# Variants of a minibinder against a methyl-accepting chemotaxis protein

Our target is a bacterial methyl-accepting chemotaxis protein: MNSPWIFPDNAKFGRVVPKNKIYEHSAASTGLKSLFVEQVDQILWAYKLSPSTLNIPQTSEVSEIQVFSVKLKGDSIDDSVLKAIDLAIPFPILFEVWGASGEQGHYAACYKRKAENDQAKWVCSRYLCSETFYLGNVSTVTSEVLGLPTAIDMAELYQKLLTRLLPISKRTAESIEEVIERLAAIQALEKQISQYKKKVHAEKQFNRKVELNKQLKNLRCELEELLA

We start from this minibinder: GEEDYEGESEEDRKERIEFEENFEKKMNYFAKKYGVKLDPSMLTFLYWGMFLIYMSNKGKLSDEESAELVMKNYKKDIEDLKKAQQ

Folding the sequences together gives this model.
């Protein structure tokens, strides 16, 4: 059972970010605004990870990383809501997302960078999410490093935080963007395989069942290649 | 609408509103200094960037010094705006 990460006390900030300030500075649709209000109870600017608090230099790509603690009204949040926050804030963000009970949560982040062709515009990757962590009673705990990873500068720190969210290993010379897209492909194949398993189980005609199993085998081979 | 300010203390809200009032003045000053017109779409990023730097340096830098630091960090964006306006 996972535990929340530990951030340096000297990086604490602890300011509420009013939700309407996110809307005011974004081109959010009426539907997105409604979803934001439905899902988000409070946005807390919990930590500022900066060169001065971490004693590592900034880079041209990453000056600071903000840790936003988001309390939900329920137990889930759409990626579009996280993206609305990300696009309003001119820094990389690590989200610490708490369910309504305050007893469980997860980390989420995308790889956010300035567009090469339009410096005023931010580009967000697909979102990465950690496994769920719990504050409640934990009878068995597999220890993991909960503190910040060691990094020589802010860009490396950002890369290591994103890598910590990955359920797969990066390949040699694979960029963070490439591994995020490879993960998306893996997840899509896993969904297809699950769907085909149900089709095989429900199919009664022998010849059709054999054809479905052949297609299932092909999907599993593709998945194995992406995992290697 | 919604109670979007829930959980923000009155002290924090007052400080934020005071910052917002000063933000427009400082941005107009530095935009004139660099020869650009402020574009509403540009304010989205400068507001939060300036607020973050202001809060990190409260008591260490003046509001003017903080605003100048924000503008230096966004110097390329300002130069691009100036170029697009010519």
């Amino acid at each position: 059972m996972n535990s929340p990460w530990i951030f340096p006390d000297n990086a604490k900030f602890g300011r509420v970010v009013p939700k309407n300030k996110i809307y005011e500075h974004s081109a959010a649709s009426t539907g997105l605004k409604s979803l934001f209000v439905e899902q988000v109870d409070q946005i807390l600017w919990a930590y500022k990870l900066s060169p001065s608090t971490l004693n590592i230099p900034q880079t041209s790509e990453v000056s600071e990383i903000q840790v936003f603690s988001v309390k939900l009204k329920g137990d889930s949040i759409d990626d579009s809501v996280l993206k609305a926050i990300d696009l309003a804030i001119p820094f990389p963000i690590l989200f610490e997302v708490w369910g309504a009970s305050g007893e469980q949560g997860h980390y989420a982040a995308c790889y956010k960078r300035k567009a090469e062709n339009d410096q005023a515009k931010w580009v967000c990757s697909r979102y990465l999410c950690s496994e769920t962590f719990y504050l409640g009673n934990v009878s068995t705990v597999t220890s993991e490093v909960l503190g910040l990873p060691t990094a020589i500068d802010m860009a490396e720190l950002y890369q290591k935080l994103l890598t910590r969210l990955l359920p797969i290993s990066k390949r040699t010379a694979e960029s963070i963007e490439e591994v995020i897209e490879r993960l998306a492909a893996i997840q899509a194949l896993e969904k297809q395989i699950s769907q085909y398993k149900k089709k095989v189980h429900a199919e009664k005609q022998f010849n059709r069942k054999v054809e479905l199993n052949k297609q299932l085998k092909n999907l599993r081979c593709e998945l194995e290649e992406l995992l290697a | 609408g919604e109670e979007d300010y829930e959980g923000e203390s009155e002290e924090d809200r007052k400080e934020r509103i005071e910052f917002e009032e000063n933000f427009e003045k400082k941005m107009n000053y530095f935009a004139k200094k660099y020869g650009v017109k402020l574009d509403p779409s540009m304010l989205t990023f400068l507001y939060w960037g300036m607020f973050l730097i202001y809060m990190s340096n409260k008591g260490k830098l003046s509001d003017e010094e903080s605003a100048e630091l924000v503008m230096k960090n966004y110097k390329k964006d300002i130069e691009d705006l100036k170029k697009a306006q010519q």

Every structure and outcome that follows is computed, by evaluating predicted binding interfaces, and none is measured.

1. F45A/F51I/L52F in the binder, compared with the starting design, produces much looser predicted binding. In the starting design, binder F45 rests on target P90 and W122, binder F51 on target W45, and binder L52 on target W45, Q66 and F91. We have removed two aromatic rings and added one where a leucine sat, which may spoil the fit of helix 2. The variant cannot be placed reliably on the target, so that remains an inference.

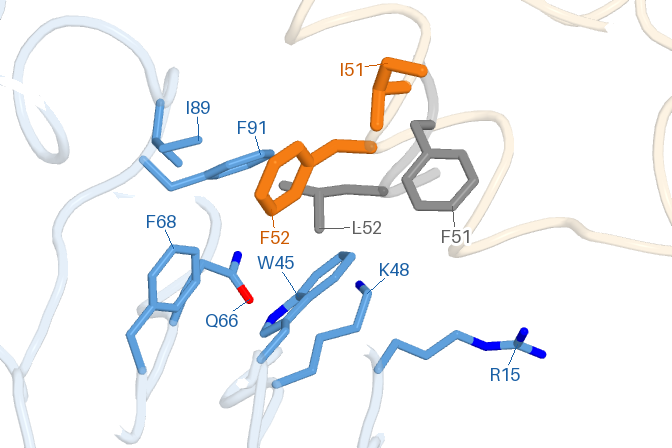
Binder mutations L52F and F51I are shown near target W45, Q66 and F91, with old side chains gray, new ones orange and target residues blue. Each close-up shows one of several predicted models, with close polar atoms joined by dashes; the text counts only contacts that most of the models share.

2. What is modeled in this case is E20Q/T44Y/W48I, and it appears to impair binding. Glutamine lacks the charge behind binder E20's salt bridge to target K21. Isoleucine offers less surface than binder W48 spreads over target V17, K21 and I89, and tyrosine may be too bulky where binder T44 meets target A88. With no dependable model of the complex, any of these could be responsible.

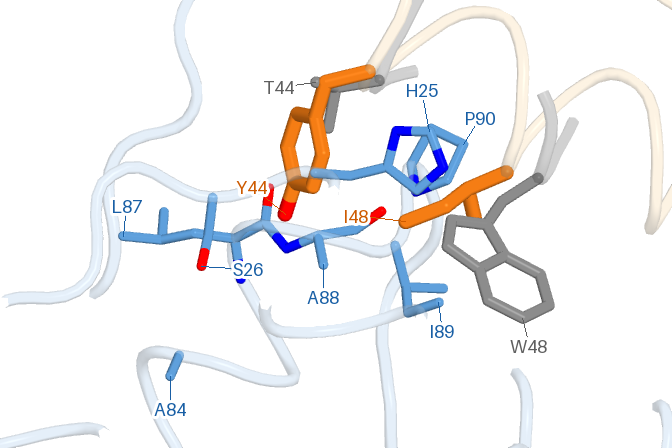
W48I and T44Y are overlaid on the earlier pose, near target H25, A88 and I89.

3. There is reason to expect that R16W/F45W/F51V makes binding weaker. Binder R16 touches target P18 but lies near the like charge of target K21, so removing it might seem helpful. Any relief is apparently outweighed, perhaps by a larger ring facing target P90 or a smaller side chain facing target W45. The new arrangement is uncertain.

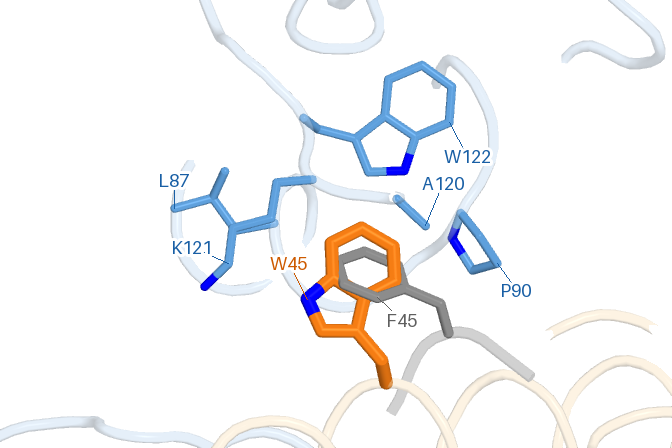
Binder F45W is shown with target L87, P90 and W122.

4. Against the best design so far, still our starting sequence, G7A/E8Q/D80E loses heavily on predicted affinity. Binder E8 lies against target V16, while binder G7 only grazes target V16 and Q42, and binder D80 only grazes target Q119. These light contacts do not explain such a large loss, and the variant has no convincing placement. Possibly the loop needs glycine's backbone freedom.

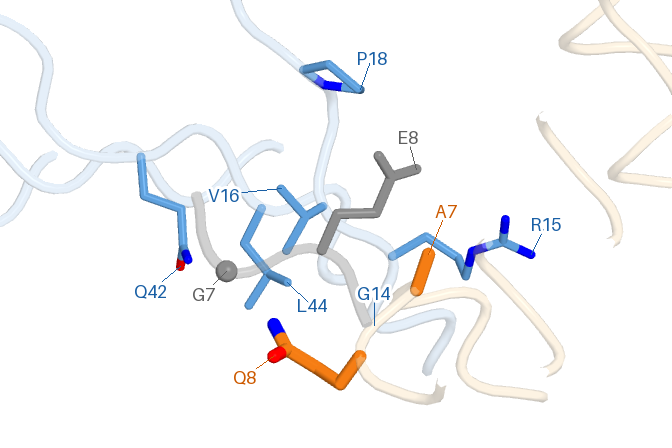
E8Q and G7A are superimposed on the earlier pose, beside target R15, V16 and Q42.

5. The E8L/E20D/M55I variant should bind far less tightly than the best design so far. Its position on the target is unresolved, so we reason from the old contacts. Aspartate keeps binder E20's charge but has less reach toward target K21. Isoleucine is stiffer than binder M55, which leans on target F13, and leucine changes the loop's contact with target V16. Even conservative swaps can disturb geometry.

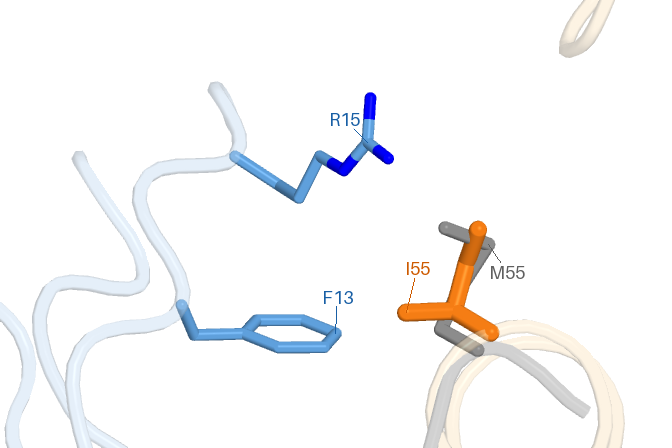
Binder M55I appears beside target F13 and R15.

6. In the E15Y/F51Q/L52N variant, the modeled interaction with the target is greatly weakened. We give up the salt bridge from binder E15 to target R15, and we put polar amides where binder F51 and L52 cover target W45. Burying an amide is costly unless it finds hydrogen-bond partners. That is a plausible cause, though we have no trustworthy structure to check it against.

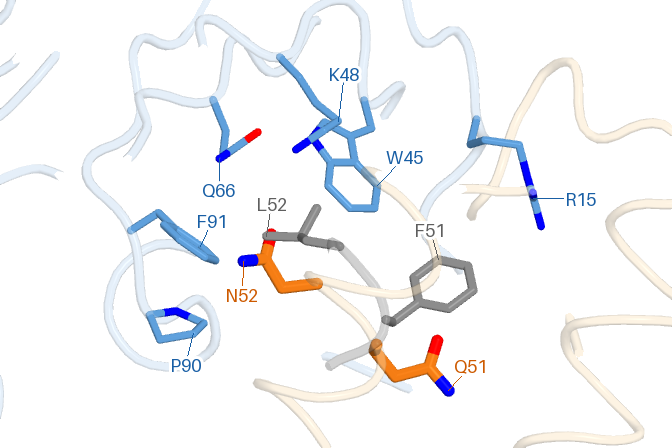
L52N and F51Q are laid over the earlier pose, with target W45, Q66 and F91.

7. R16P/L43Y in the binder, compared with the best design so far, produces looser predicted binding. Binder R16, which contacts target P18, belongs to helix 1, where proline could disrupt the backbone hydrogen bonds. Binder L43 only brushes target H25, and the modeled complex is too uncertain to tell us what a tyrosine does there.

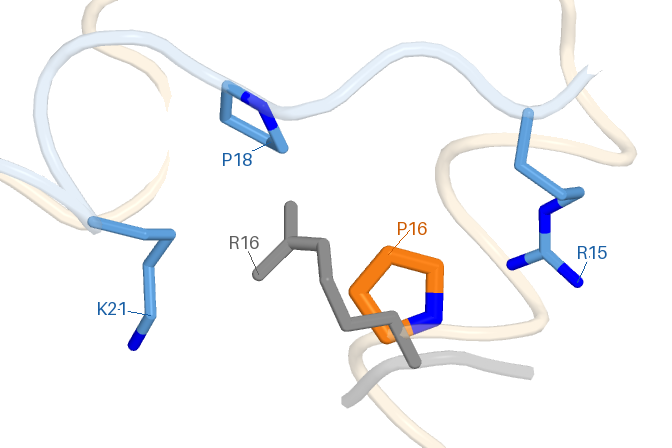
R16P is overlaid on the earlier pose, near target R15, P18 and K21.

8. Here we model E6N/Y47G/W48Q, and it appears to impair binding. Neutralizing binder E6 should ease repulsion from target D41. But binder Y47 and W48 both press aromatic rings against target K21, and both rings go, while glycine also tends to destabilize a helix. Those costs probably dominate, although no clear binding mode emerges.

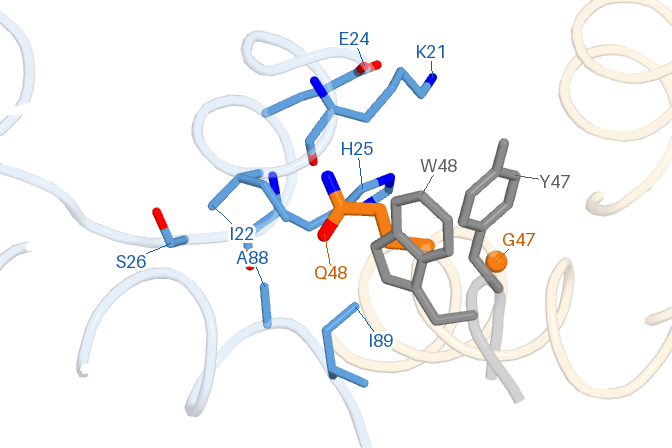
W48Q and Y47G are placed on the earlier pose, with target K21, H25 and I89.

9. There is reason to expect that T44L/F51E makes binding much weaker. Leucine adds bulk where binder T44 meets target A88, and glutamate puts a charge where binder F51 lies on target W45. Stripping water from that charge would be expensive, which makes F51E my suspect. Still, the mutations arrive together, and their new contacts cannot be read reliably.

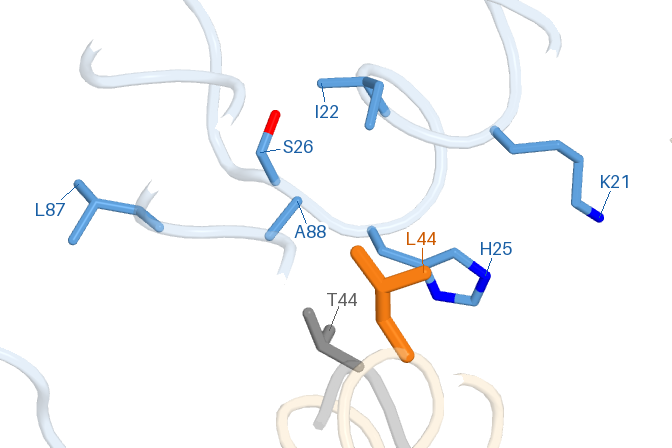
T44L is superimposed on the earlier pose, near target H25, L87 and A88.

10. Against the best design so far, R16I/W48D/F51E loses by a wide margin on predicted affinity. Binder W48 and F51, a helical turn apart, both become acids. They would face target I89 and W45, and might also repel each other. The binder's contact with target P18 may change too. No credible complex results, and we keep the starting design.

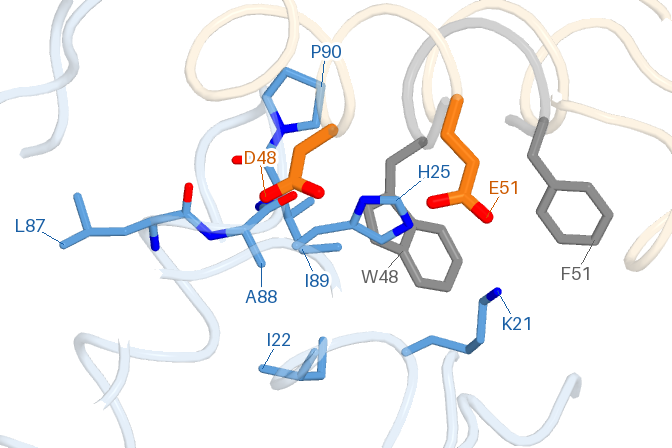
W48D and F51E are laid over the earlier pose, with target K21, I89 and P90.

11. The E21K/S56D variant should bind more tightly than the best design so far. Binder S56 makes a hydrogen bond to target K48, and aspartate turns it into a salt bridge, apparently worth the cost of approaching the acidic target E64. Binder position 21 has no stable contact before or after, so S56D is the likelier cause, though it is not tested alone. Elsewhere, binder L52 gains contact with target F13 and K48, while binder D4 lets go of target K19. We carry both mutations forward.

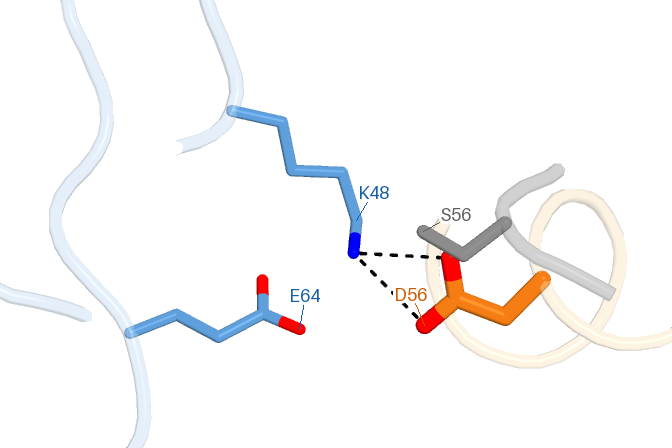
Binder S56D is shown with target K48 and E64.

12. In the Y47K/D80P variant of that design, the predicted interaction is greatly weakened. Binder Y47 lies along target K21, so a lysine would replace ring packing with neighboring positive charges. Binder D80 touches target A120 from helix 3, which proline may distort. Both explanations are tentative, since the variant finds no well-defined place on the target.

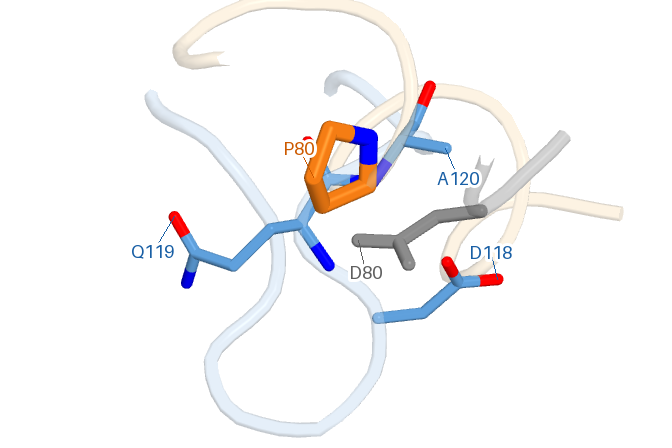
D80P is overlaid on the earlier pose, beside target D118, Q119 and A120.

13. G7R/F45W/D56E in the binder, compared with the best design so far, produces looser predicted binding. Binder R7 gains a hydrogen bond to target Q42, but binder E6 loses its backbone bond to that residue. The new tryptophan keeps target P90 and W122 and loses target I89. Binder E56 retains the salt bridge to target K48 and adds a hydrogen bond to target S52. This mixed exchange does not clearly explain the loss, and we stay with design 11.

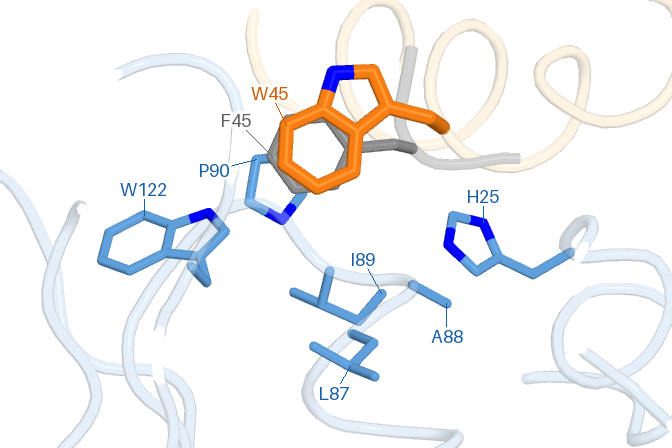
Binder F45W appears among target I89, P90 and W122.

14. What is modeled in this case is P40K/G49A/M50F, and it appears to enhance binding greatly. Yet none of the new side chains holds a steady contact with the target. Instead the binder shifts: its T44 leaves target A88 to hydrogen-bond with target H25, and its E3 gains a salt bridge to target K19. All three mutations lie in helix 2. Replacing proline and glycine may steady that helix, and phenylalanine may alter the binder's internal packing, but we cannot separate their effects. All three go forward.

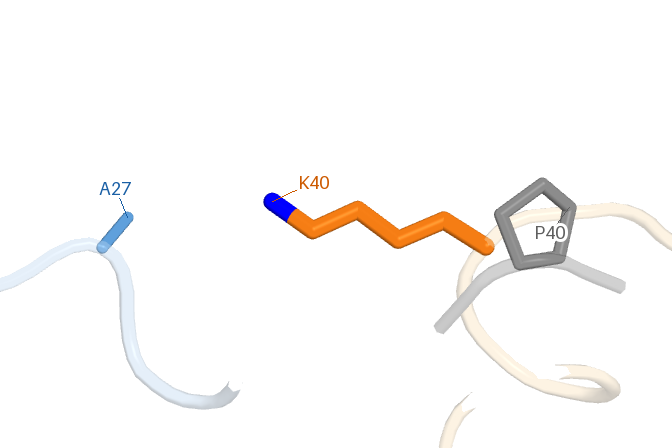
P40K is shown near target A27, with the old binder laid onto the new pose.

15. There is reason to expect that E6Y/E15K/F51V makes binding much weaker than in design 14. Lysine reverses the charge that pairs binder E15 with target R15. Valine is probably too small to replace binder F51, which now spans target F13, R15 and W45. Binder E6 has only glancing contacts to lose. The variant's own placement is too doubtful to confirm any of this.

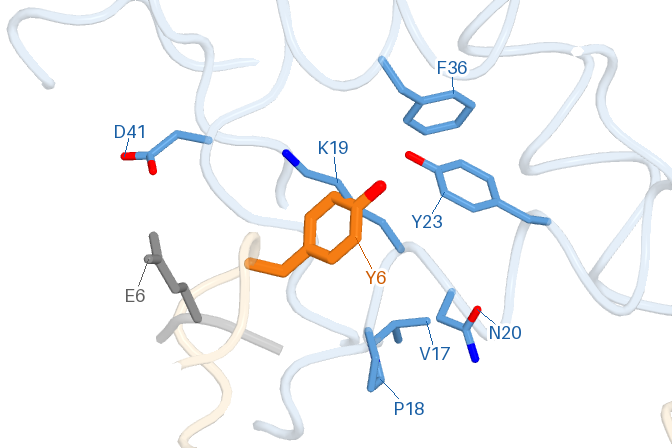
E6Y is superimposed on the earlier pose, near target P18, K19 and D41.

16. Against the best design so far, E3D/T44S/M55N roughly ties on predicted affinity. Shortening binder E3 loses its salt bridges to target K19 and K73, though binder E6 now pairs with that same K19. Serine preserves the hydrogen bond to target H25. Binder N55 still lies against target F13 and R15, and adds a hydrogen bond to the arginine. Gains and losses seem to cancel, and we keep design 14.

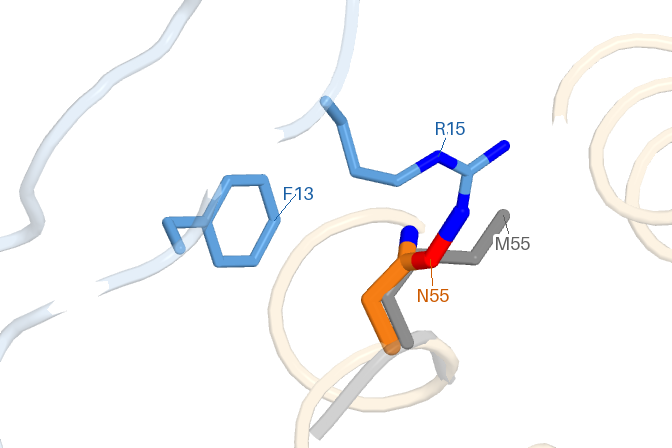
Binder M55N is shown beside target F13 and R15.

17. The E15W/T44L/Y74R variant should bind less tightly than the best design so far. Binder R74 forms a salt bridge with target E64 in place of tyrosine's hydrogen bond, and stays against target F91. However, binder W15 loses the salt bridge to target R15, and binder L44 touches target H25 without a hydrogen bond. Binder F51 also comes away from target R15 and W45. Together these losses probably outweigh the new charge pair.

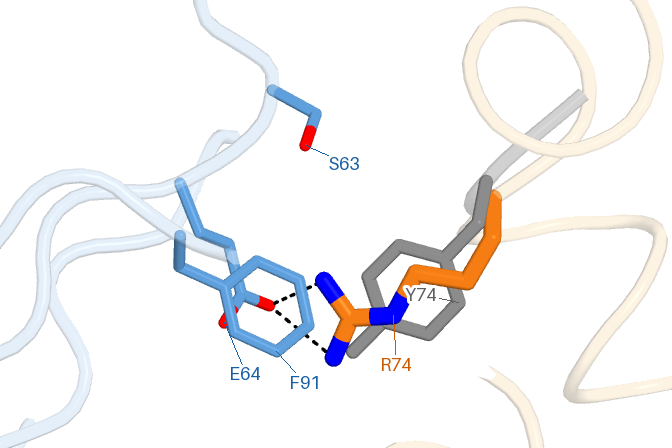
Binder Y74R appears with target S63, E64 and F91.

18. In the D4Y/E15D variant, the predicted interaction is essentially preserved. Binder D15, though shorter, still forms the salt bridge to target R15. Binder Y4 gives up the contacts that aspartate makes with target K19 and N20, and binder E3 loses its bridge to target K19. This suggests that the tip of the loop contributes little. Neither mutation is kept.

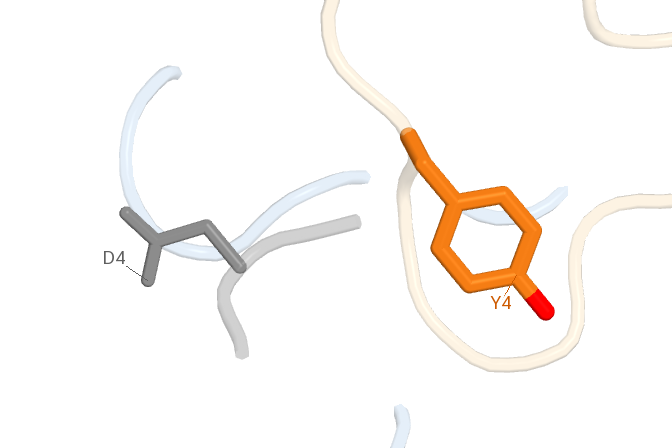
D4Y is shown with the old binder laid onto the new pose, and no target residue is near enough to draw.

The best design overall is design 14, which carries E21K/P40K/G49A/M50F/S56D and is predicted to bind far better than the start: GEEDYEGESEEDRKERIEFEKNFEKKMNYFAKKYGVKLDKSMLTFLYWAFFLIYMDNKGKLSDEESAELVMKNYKKDIEDLKKAQQ

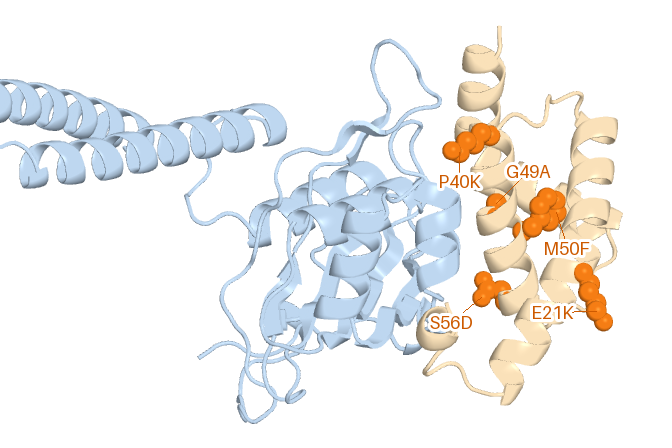
The whole final complex is shown with the target pale blue, the binder pale orange and the side chains that differ from the start as orange spheres.

So what does this target want? Because mutations always come in groups, our reading of each position is an inference. The predictions favor a broad hydrophobic face on helix 2: aromatic rings at binder positions 45, 47, 48 and 51, with leucine at 52, together covering target F13, K21, H25, W45 and I89 to F91. They also favor binder K40, A49 and F50 as a set, perhaps because these help position that face.

Around it, they favor complementary polar groups. That means aspartate at binder 56 for target K48, either acid at binder 15 for target R15, and glutamate at binder 20 for target K21. A small hydroxyl side chain at binder 44 suits target H25, and binder 55 appears to accept methionine or asparagine. In the final model, helix 3 adds a hydrogen bond from binder Y74 to target E64 and salt bridges from binder D77 and D80 to target K114. Binder positions 3 and 4 look more forgiving.

The predictions disfavor designs that shrink the central hydrophobic side chains or make them polar or charged, remove the acids facing target R15 and K21, or introduce proline or glycine into the binder's helices.